# A helical minibinder for a nucleotidyltransferase-like protein

The starting design was an 86-residue minibinder that laid two helices against a largely helical face of its target, a nucleotidyltransferase-like domain-containing protein from Bacillaceae. All structures and binding outcomes here came from computation rather than measurement.

Target: MDNFVRTLYQERASQPSTLGVLLIENTDQLLATTDTFDLIIFIISTDEEKDLYLKHYYYEEKKLALYMVNNKKLNEWLMAGSNRRIYDWLLNGKILFDRNDFVHQLIQDLKDFPFHERKLKIGLEFAKLIRRYTDGKKLYEQKHLFDAYNHVIHSLHHLARLSLIEKGFQPEVTVWDQVKSIEPEIYKVYEELINSGEPLKKRLDLLFLASEFFIHMRTDLGSSHLLEVLDKKLKWSIQDIVEEEELKLYSIDIFALLEYLVDKGFLHIVLEESKGKKIYHRYYTTKNI

Starting binder: MKKKKEKKKRSIKLMLKLLKLFEKSFPKWLERREYTFEREIRYARNPEERKKARERFKRNPGIQVEFLEELLRKFKKKLDKAREEA

Predicted starting complex, target first:
Amino acid sequence: MDNFVRTLYQERASQPSTLGVLLIENTDQLLATTDTFDLIIFIISTDEEKDLYLKHYYYEEKKLALYMVNNKKLNEWLMAGSNRRIYDWLLNGKILFDRNDFVHQLIQDLKDFPFHERKLKIGLEFAKLIRRYTDGKKLYEQKHLFDAYNHVIHSLHHLARLSLIEKGFQPEVTVWDQVKSIEPEIYKVYEELINSGEPLKKRLDLLFLASEFFIHMRTDLGSSHLLEVLDKKLKWSIQDIVEEEELKLYSIDIFALLEYLVDKGFLHIVLEESKGKKIYHRYYTTKNI
Amino acid sequence: MKKKKEKKKRSIKLMLKLLKLFEKSFPKWLERREYTFEREIRYARNPEERKKARERFKRNPGIQVEFLEELLRKFKKKLDKAREEA
């Protein structure tokens, strides 16, 4: 096994583009992080031809997965939460190769969790929370109770992650274990409503009310990054917003967040009439007009 | 009949537990709001960013207080309805 692992990564580790190689082993203590694979080989590279390269192997009755990412994909995983396991891989993985302390410095930077990086990550997680909450609430009002339940539970997952990020903690795979010790009030609300013997409709009613409370307590902080970017211009079309580099990681979650902020008075709409049609173009602004 | 009364008692108890949890959460939110403001001032890149941060800090509590009042009104309405049906 060790010779096979070395064979898989050794050629790549010799390449100037390779920044680091980690080995993640499936142990009893890390059971939820390896997608049923016995070993994960995680490679960080400066290679720009592919953002993500994947290969699966079977050897000596073990399943192995090789992941290779560039800086763009790594940033997407770390900031947008598109691979929730990435932080656990970095913290718990065995470093097999580390060019100029790149991996050690990356881990230290993640633990320090500076305010600027925290503010963006808070915004991204808040946008996901808002979209799930909004979609779930609409489904509930349309009496699609099971789908509403699914969405509000996903929104609570984002709230759990968000509450940790606010306090300077990186969310781990077992997010509710962290929340239990760090934000016990949120954990308790989740526990009481999930385990309640009340009918689903009543539980959903209270889940949406509780979510609404926690969302509003976080709207100032959760909107801070977006509003700071939008302060740079007098008004923004939706095309301007989706093309803005600082906002690209919001992806499809930006739309619900923008409308939520308009509804709550943090953001305003400018209407401009289209010639001869009584049709109005809709623009966003942070300025009181 | 007994089943309905016990169900409504559990519903009221659950709502009161939630209210208590919201009450405990509010001071922590205030602390984080102040912490965030202090960091925004400290790490502002220029005077304009500092001014914007001060304006947001001043303006945003009013919006959030108004929201909390509406939320508590909604909660009270649900609680009162549950009591009337008991």

The binder's Leu18, Phe22, Leu71 and Phe75 covered a hydrophobic patch including the target's Val189, Leu209, Ala210 and Phe213, with salt bridges around it. Below, residues numbered above 100 belong to the target and the rest to the binder. Each trial altered the template, meaning the best design up to that point.

## The hydrophobic patch and its rim

Trial 1 changed leucine 18 to lysine, phenylalanine 22 to valine and phenylalanine 67 to serine, giving a poorer predicted binder. Leu18 had rested on Val189, Leu193 and Leu206, Phe22 on Ala210, Phe213 and Phe214, and Phe67 on Glu212 and His216. The variant could not be placed reliably, plausibly because a charge and smaller side chains disrupted the packing.

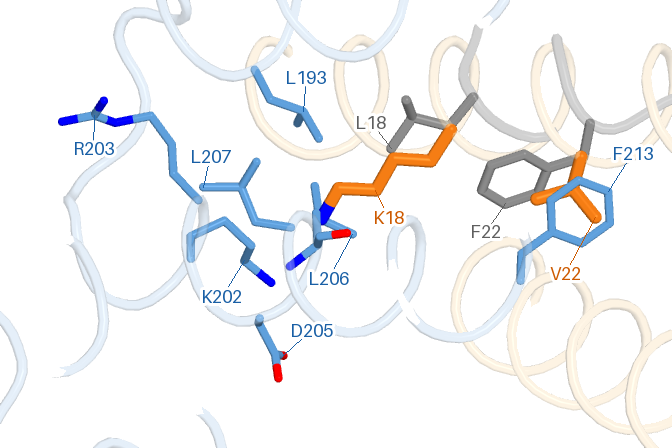
Leucine 18 to lysine and phenylalanine 22 to valine, overlaid on the earlier pose near Leu193, Leu206 and Phe213, with old side chains gray, new ones orange and target residues blue. Throughout, dashed lines are the polar contacts of just the one model drawn; the description keeps to bonds found in a majority of the models.

Trial 2, with serine 25 to arginine, arginine 39 to isoleucine and asparagine 60 to valine, was a poorer predicted binder. Its pose was uncertain. Arginine may have been too bulky where Ser25 met Phe213, and valine could not reproduce Asn60's hydrogen bond to Asp220. Arg39 had lain against Phe115.

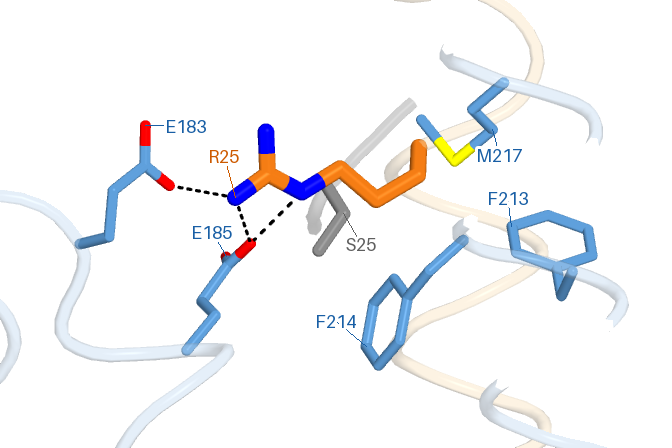
Serine 25 to arginine, near Phe213, Phe214 and Met217.

In trial 3, leucine 21 to lysine, lysine 24 to asparagine and lysine 78 to asparagine produced a poorer predicted binder. No dependable pose emerged. The replacements put a charge where Leu21 had packed against Val189, and shortened the lysines that had reached Glu185 and Asp205; any could have mattered.

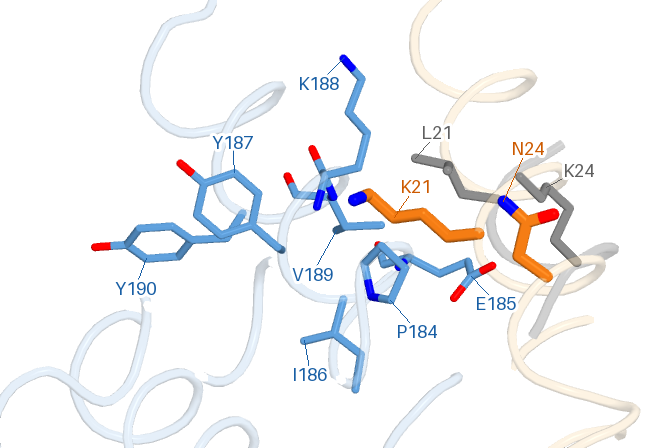
Leucine 21 to lysine and lysine 24 to asparagine, overlaid on the earlier pose near Glu185, Lys188 and Val189.

Trial 4 changed serine 11 to glutamate and was neither a better nor a poorer predicted binder. Ser11 had only grazed Glu198 and Lys202, and the variant's placement was too uncertain to interpret.

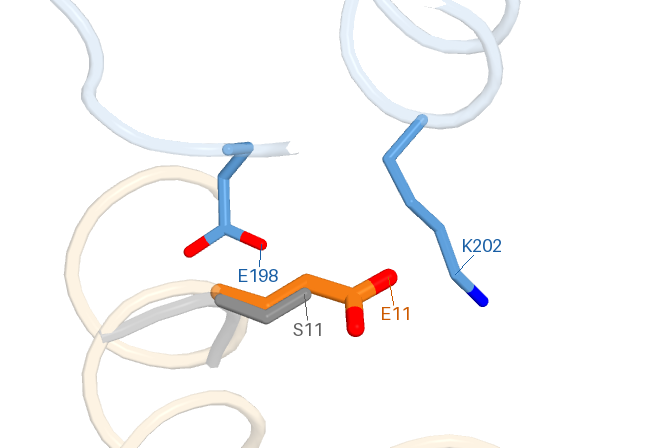
Serine 11 to glutamate, near Glu198 and Lys202.

## Charged edges and the second helix

Trial 5 combined arginine 32 to threonine, lysine 52 to asparagine and isoleucine 63 to valine, and this better predicted binder became the template. Arg32 had formed salt bridges with Glu166 and Glu183 but sat near the like-charged Arg218; threonine made no lasting contact. Asn52 settled against Asp231, while Val63 only brushed Phe266. Relieved repulsion may have helped, but no replacement was tested alone.

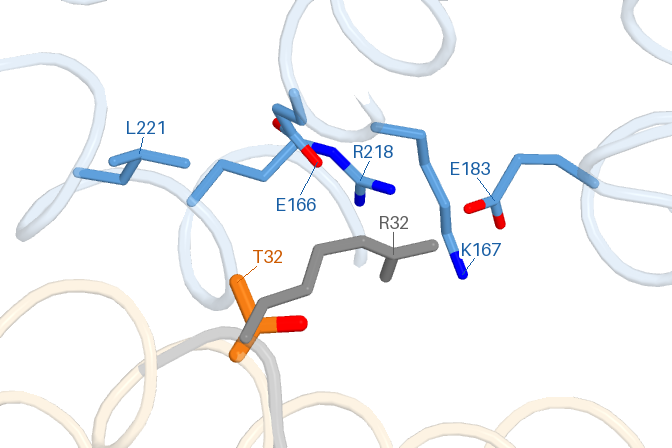
Arginine 32 to threonine, near Glu166, Glu183 and Arg218.

Lysine 17 to glutamate, in trial 6, made a poorer predicted binder. A salt bridge with Glu192 gave way to two neighbouring negative charges, the likely cause.

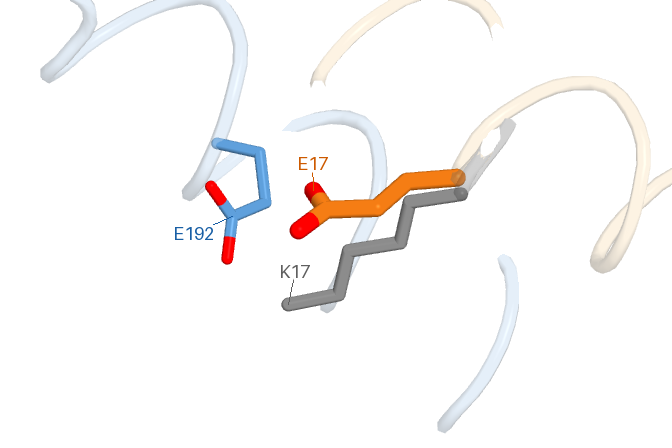
Lysine 17 to glutamate, beside Glu192.

Phenylalanine 67 to aspartate, in trial 7, made a better predicted binder and was carried forward. The ring had packed on His216 and Lys264, whereas aspartate held no consistent contact. An acid might suit those neighbours, but the contacts did not explain the gain.

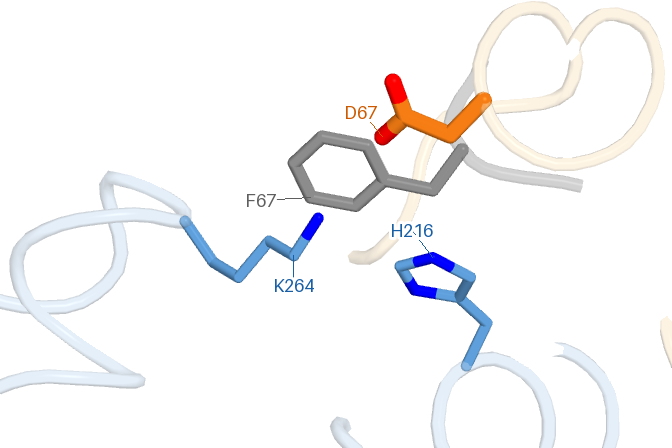
Phenylalanine 67 to aspartate, near His216 and Lys264.

Trial 8 changed methionine 1 to glycine, alanine 44 to leucine and valine 63 to alanine, yielding a far poorer predicted binder. Its pose was unresolved. Only Val63 had steadily touched the target, at His216, so lost packing was a candidate, although the two loop replacements could have disturbed the fold.

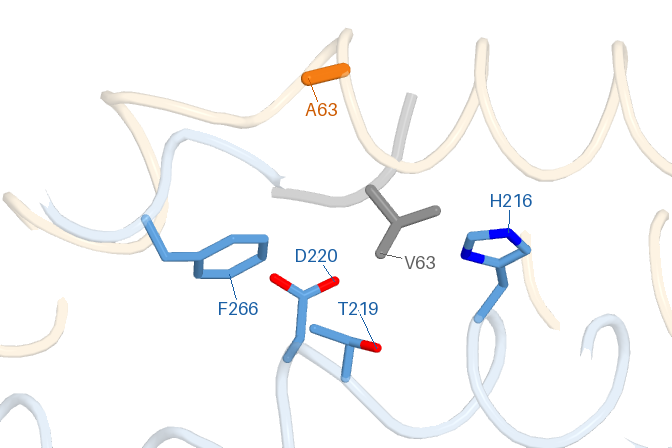
Valine 63 to alanine, overlaid on the earlier pose near His216 and Phe266.

With leucine 68 to methionine, trial 9 was a comparable predicted binder, and leucine stayed. Methionine packed on Phe213 and His216, which leucine had only skimmed, without evident benefit.

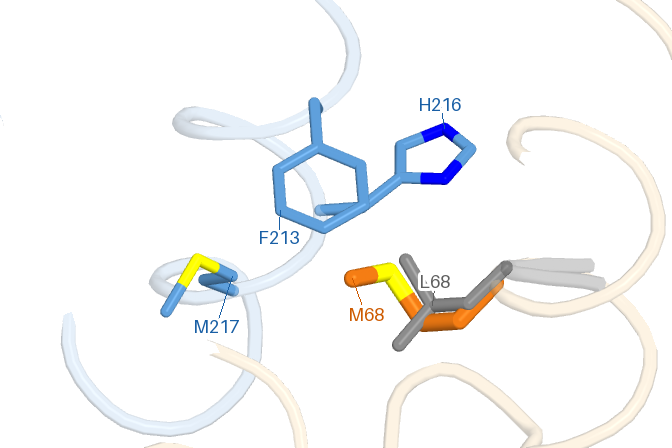
Leucine 68 to methionine, near Phe213, His216 and Met217.

## Around Lys202 and Phe213

Trial 10 changed lysine 2 to glutamate, serine 11 to glutamate and proline 61 to glutamine. This far better predicted binder became the template. Position 11 exchanged a backbone hydrogen bond to Glu198 for packing and a salt bridge with Lys202, while Leu18 shifted toward Ala210 and Leu21 reached Phe214. Positions 2 and 61 made no steady contact, though removing proline may have stabilized the second helix. Since Glu11 alone had changed little on an earlier template, the credit belonged to the combination.

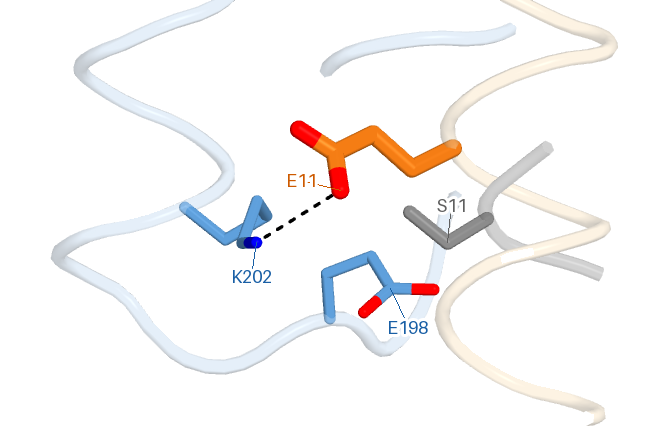
Serine 11 to glutamate, with Glu198 and Lys202.

Lysine 24 to isoleucine, leucine 71 to valine and lysine 74 to arginine left trial 11 a similar predicted binder, and were not kept. Ile24 traded a salt bridge with Glu185 for packing, Val71 still touched Phe213, and Arg74 preserved the bridge to Glu212. Largely retaining the same partners may explain the tolerance.

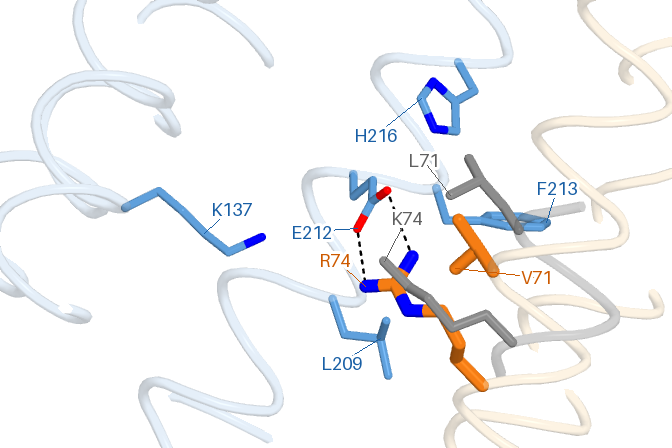
Leucine 71 to valine and lysine 74 to arginine, near Leu209, Glu212 and Phe213.

## Packing near Ala210 and Phe266

A poorer predicted binder came from trial 12: leucine 18 to isoleucine, asparagine 52 to lysine and alanine 53 to leucine. Position 18 moved from Val189 and Ala210 to Leu193 and Leu206, perhaps because isoleucine branches closer to the backbone. Lys52 lost the Asp231 contact, and position 53 stayed out of the interface.

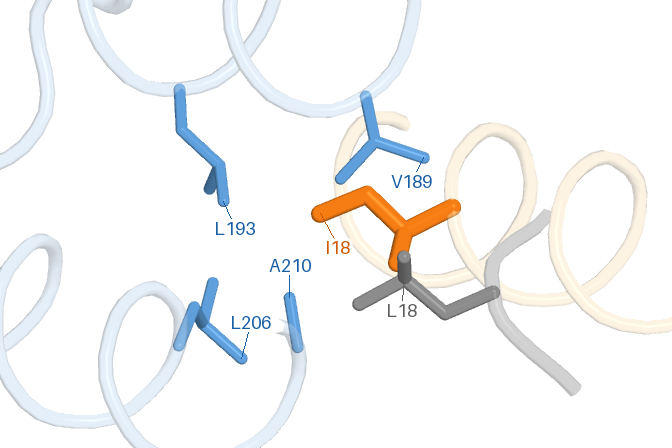
Leucine 18 to isoleucine, among Val189, Leu193, Leu206 and Ala210.

Trial 13 joined methionine 15 to isoleucine, leucine 18 to isoleucine and lysine 74 to arginine, and was a poorer predicted binder. Ile15 packed on Leu206, but Ile18 again left Val189 and Ala210. Arg74 kept its bridge to Glu212 while approaching the positive Lys137, a possible further cost.

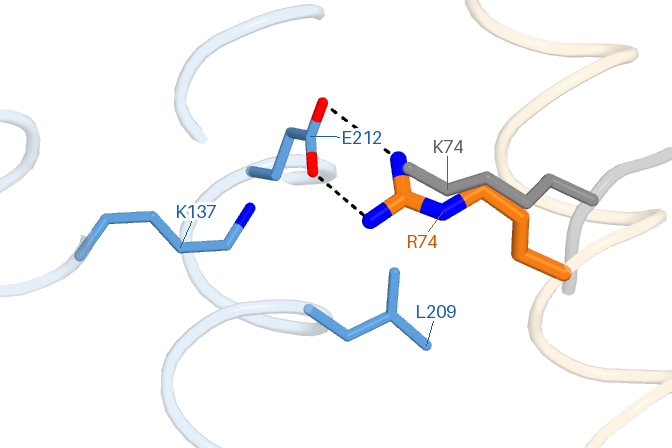
Lysine 74 to arginine, near Lys137, Leu209 and Glu212.

Asparagine 60 to methionine, alone in trial 14, gave a poorer predicted binder. Methionine kept Phe266 and added Asp220 and Leu227, but Leu18 lost Ala210, Leu21 lost Phe214, and Arg45 lost its bridge to Glu228. The longer side chain may have nudged the whole binder.

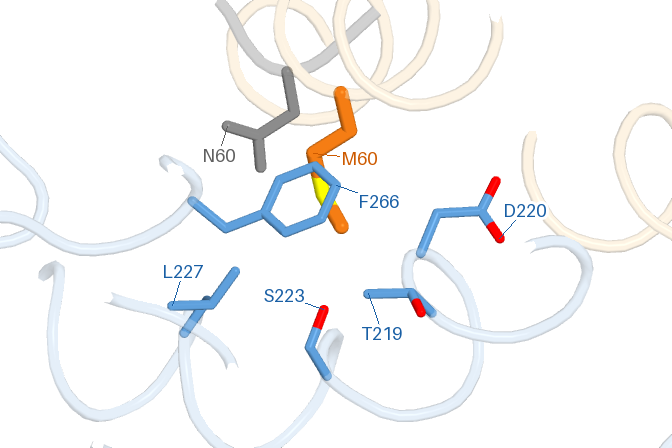
Asparagine 60 to methionine, near Asp220, Leu227 and Phe266.

Trial 15 changed leucine 18 to isoleucine, leucine 30 to glutamate and phenylalanine 75 to valine; the result was a far poorer predicted binder. Ile18 packed only on Leu193. Val75 still reached Leu209 and Phe213, though with a smaller side chain. Position 30 had no steady target partner, so any harm from its charge was probably within the binder.

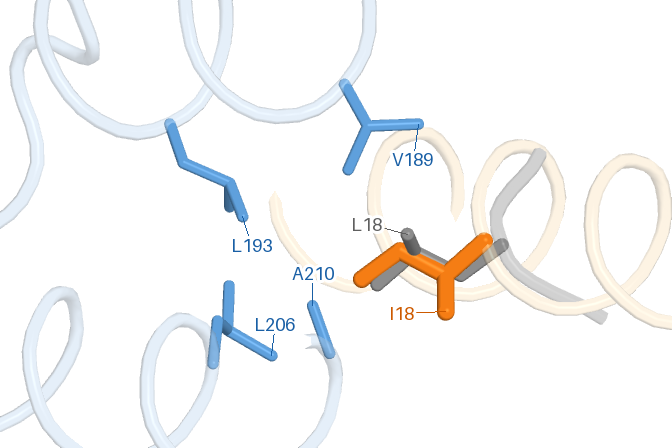
Leucine 18 to isoleucine, with Val189, Leu193, Leu206 and Ala210.

Lysine 17 to alanine, asparagine 60 to threonine and leucine 68 to alanine made trial 16 a poorer predicted binder. Thr60 still touched Phe266, but Ala17 gave up the Glu192 salt bridge and Ala68 no longer reached Met217, both plausible costs.

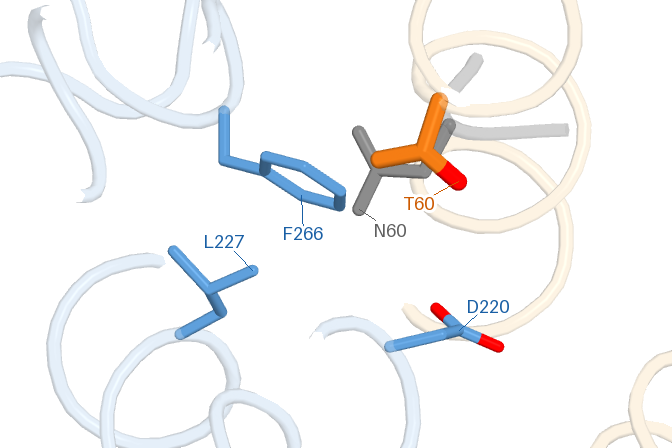
Asparagine 60 to threonine, near Asp220, Leu227 and Phe266.

## The interface as a whole

The best design was that of trial 10, which also carried the replacements from trials 5 and 7. It was a far better predicted binder than the start, with a confidently modelled interface in which Asp67 now hydrogen-bonded to His216 and formed a salt bridge with Lys264.

Final binder: MEKKKEKKKREIKLMLKLLKLFEKSFPKWLETREYTFEREIRYARNPEERKNARERFKRNQGVQVEDLEELLRKFKKKLDKAREEA

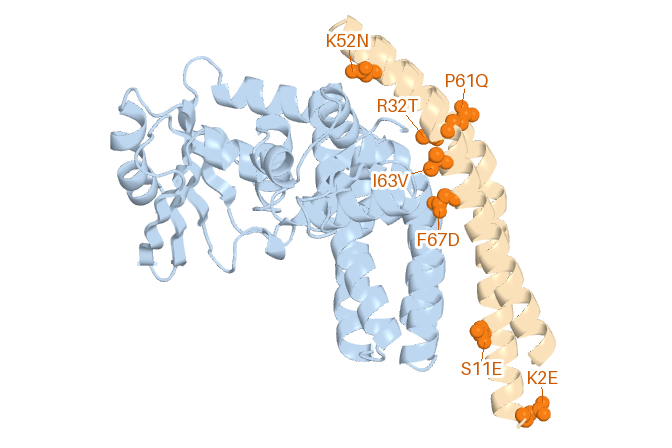
The final complex, with the target pale blue, the binder pale orange and side chains differing from the start as orange spheres.

The predictions favored a hydrophobic centre: Leu18 on Val189 and Ala210, Leu21 on Phe214, Phe22, Leu71 and Phe75 on Phe213, and Leu68 on Met217. Around it they favored complementary charges, most clearly Lys17 opposite Glu192, with Glu11 facing Lys202 and Lys74 facing Glu212. Aspartate was preferred to phenylalanine at 67, and beside Phe266 the best design held asparagine at 60 and valine at 63.

They disfavored an acid at 17 and methionine at 60, despite its extra contacts. Less certainly, because these came only in combinations, they argued against lysine at 18 or 21, isoleucine at 18, arginine at 25, valine at 22 or 75, and alanine at 63 or 68.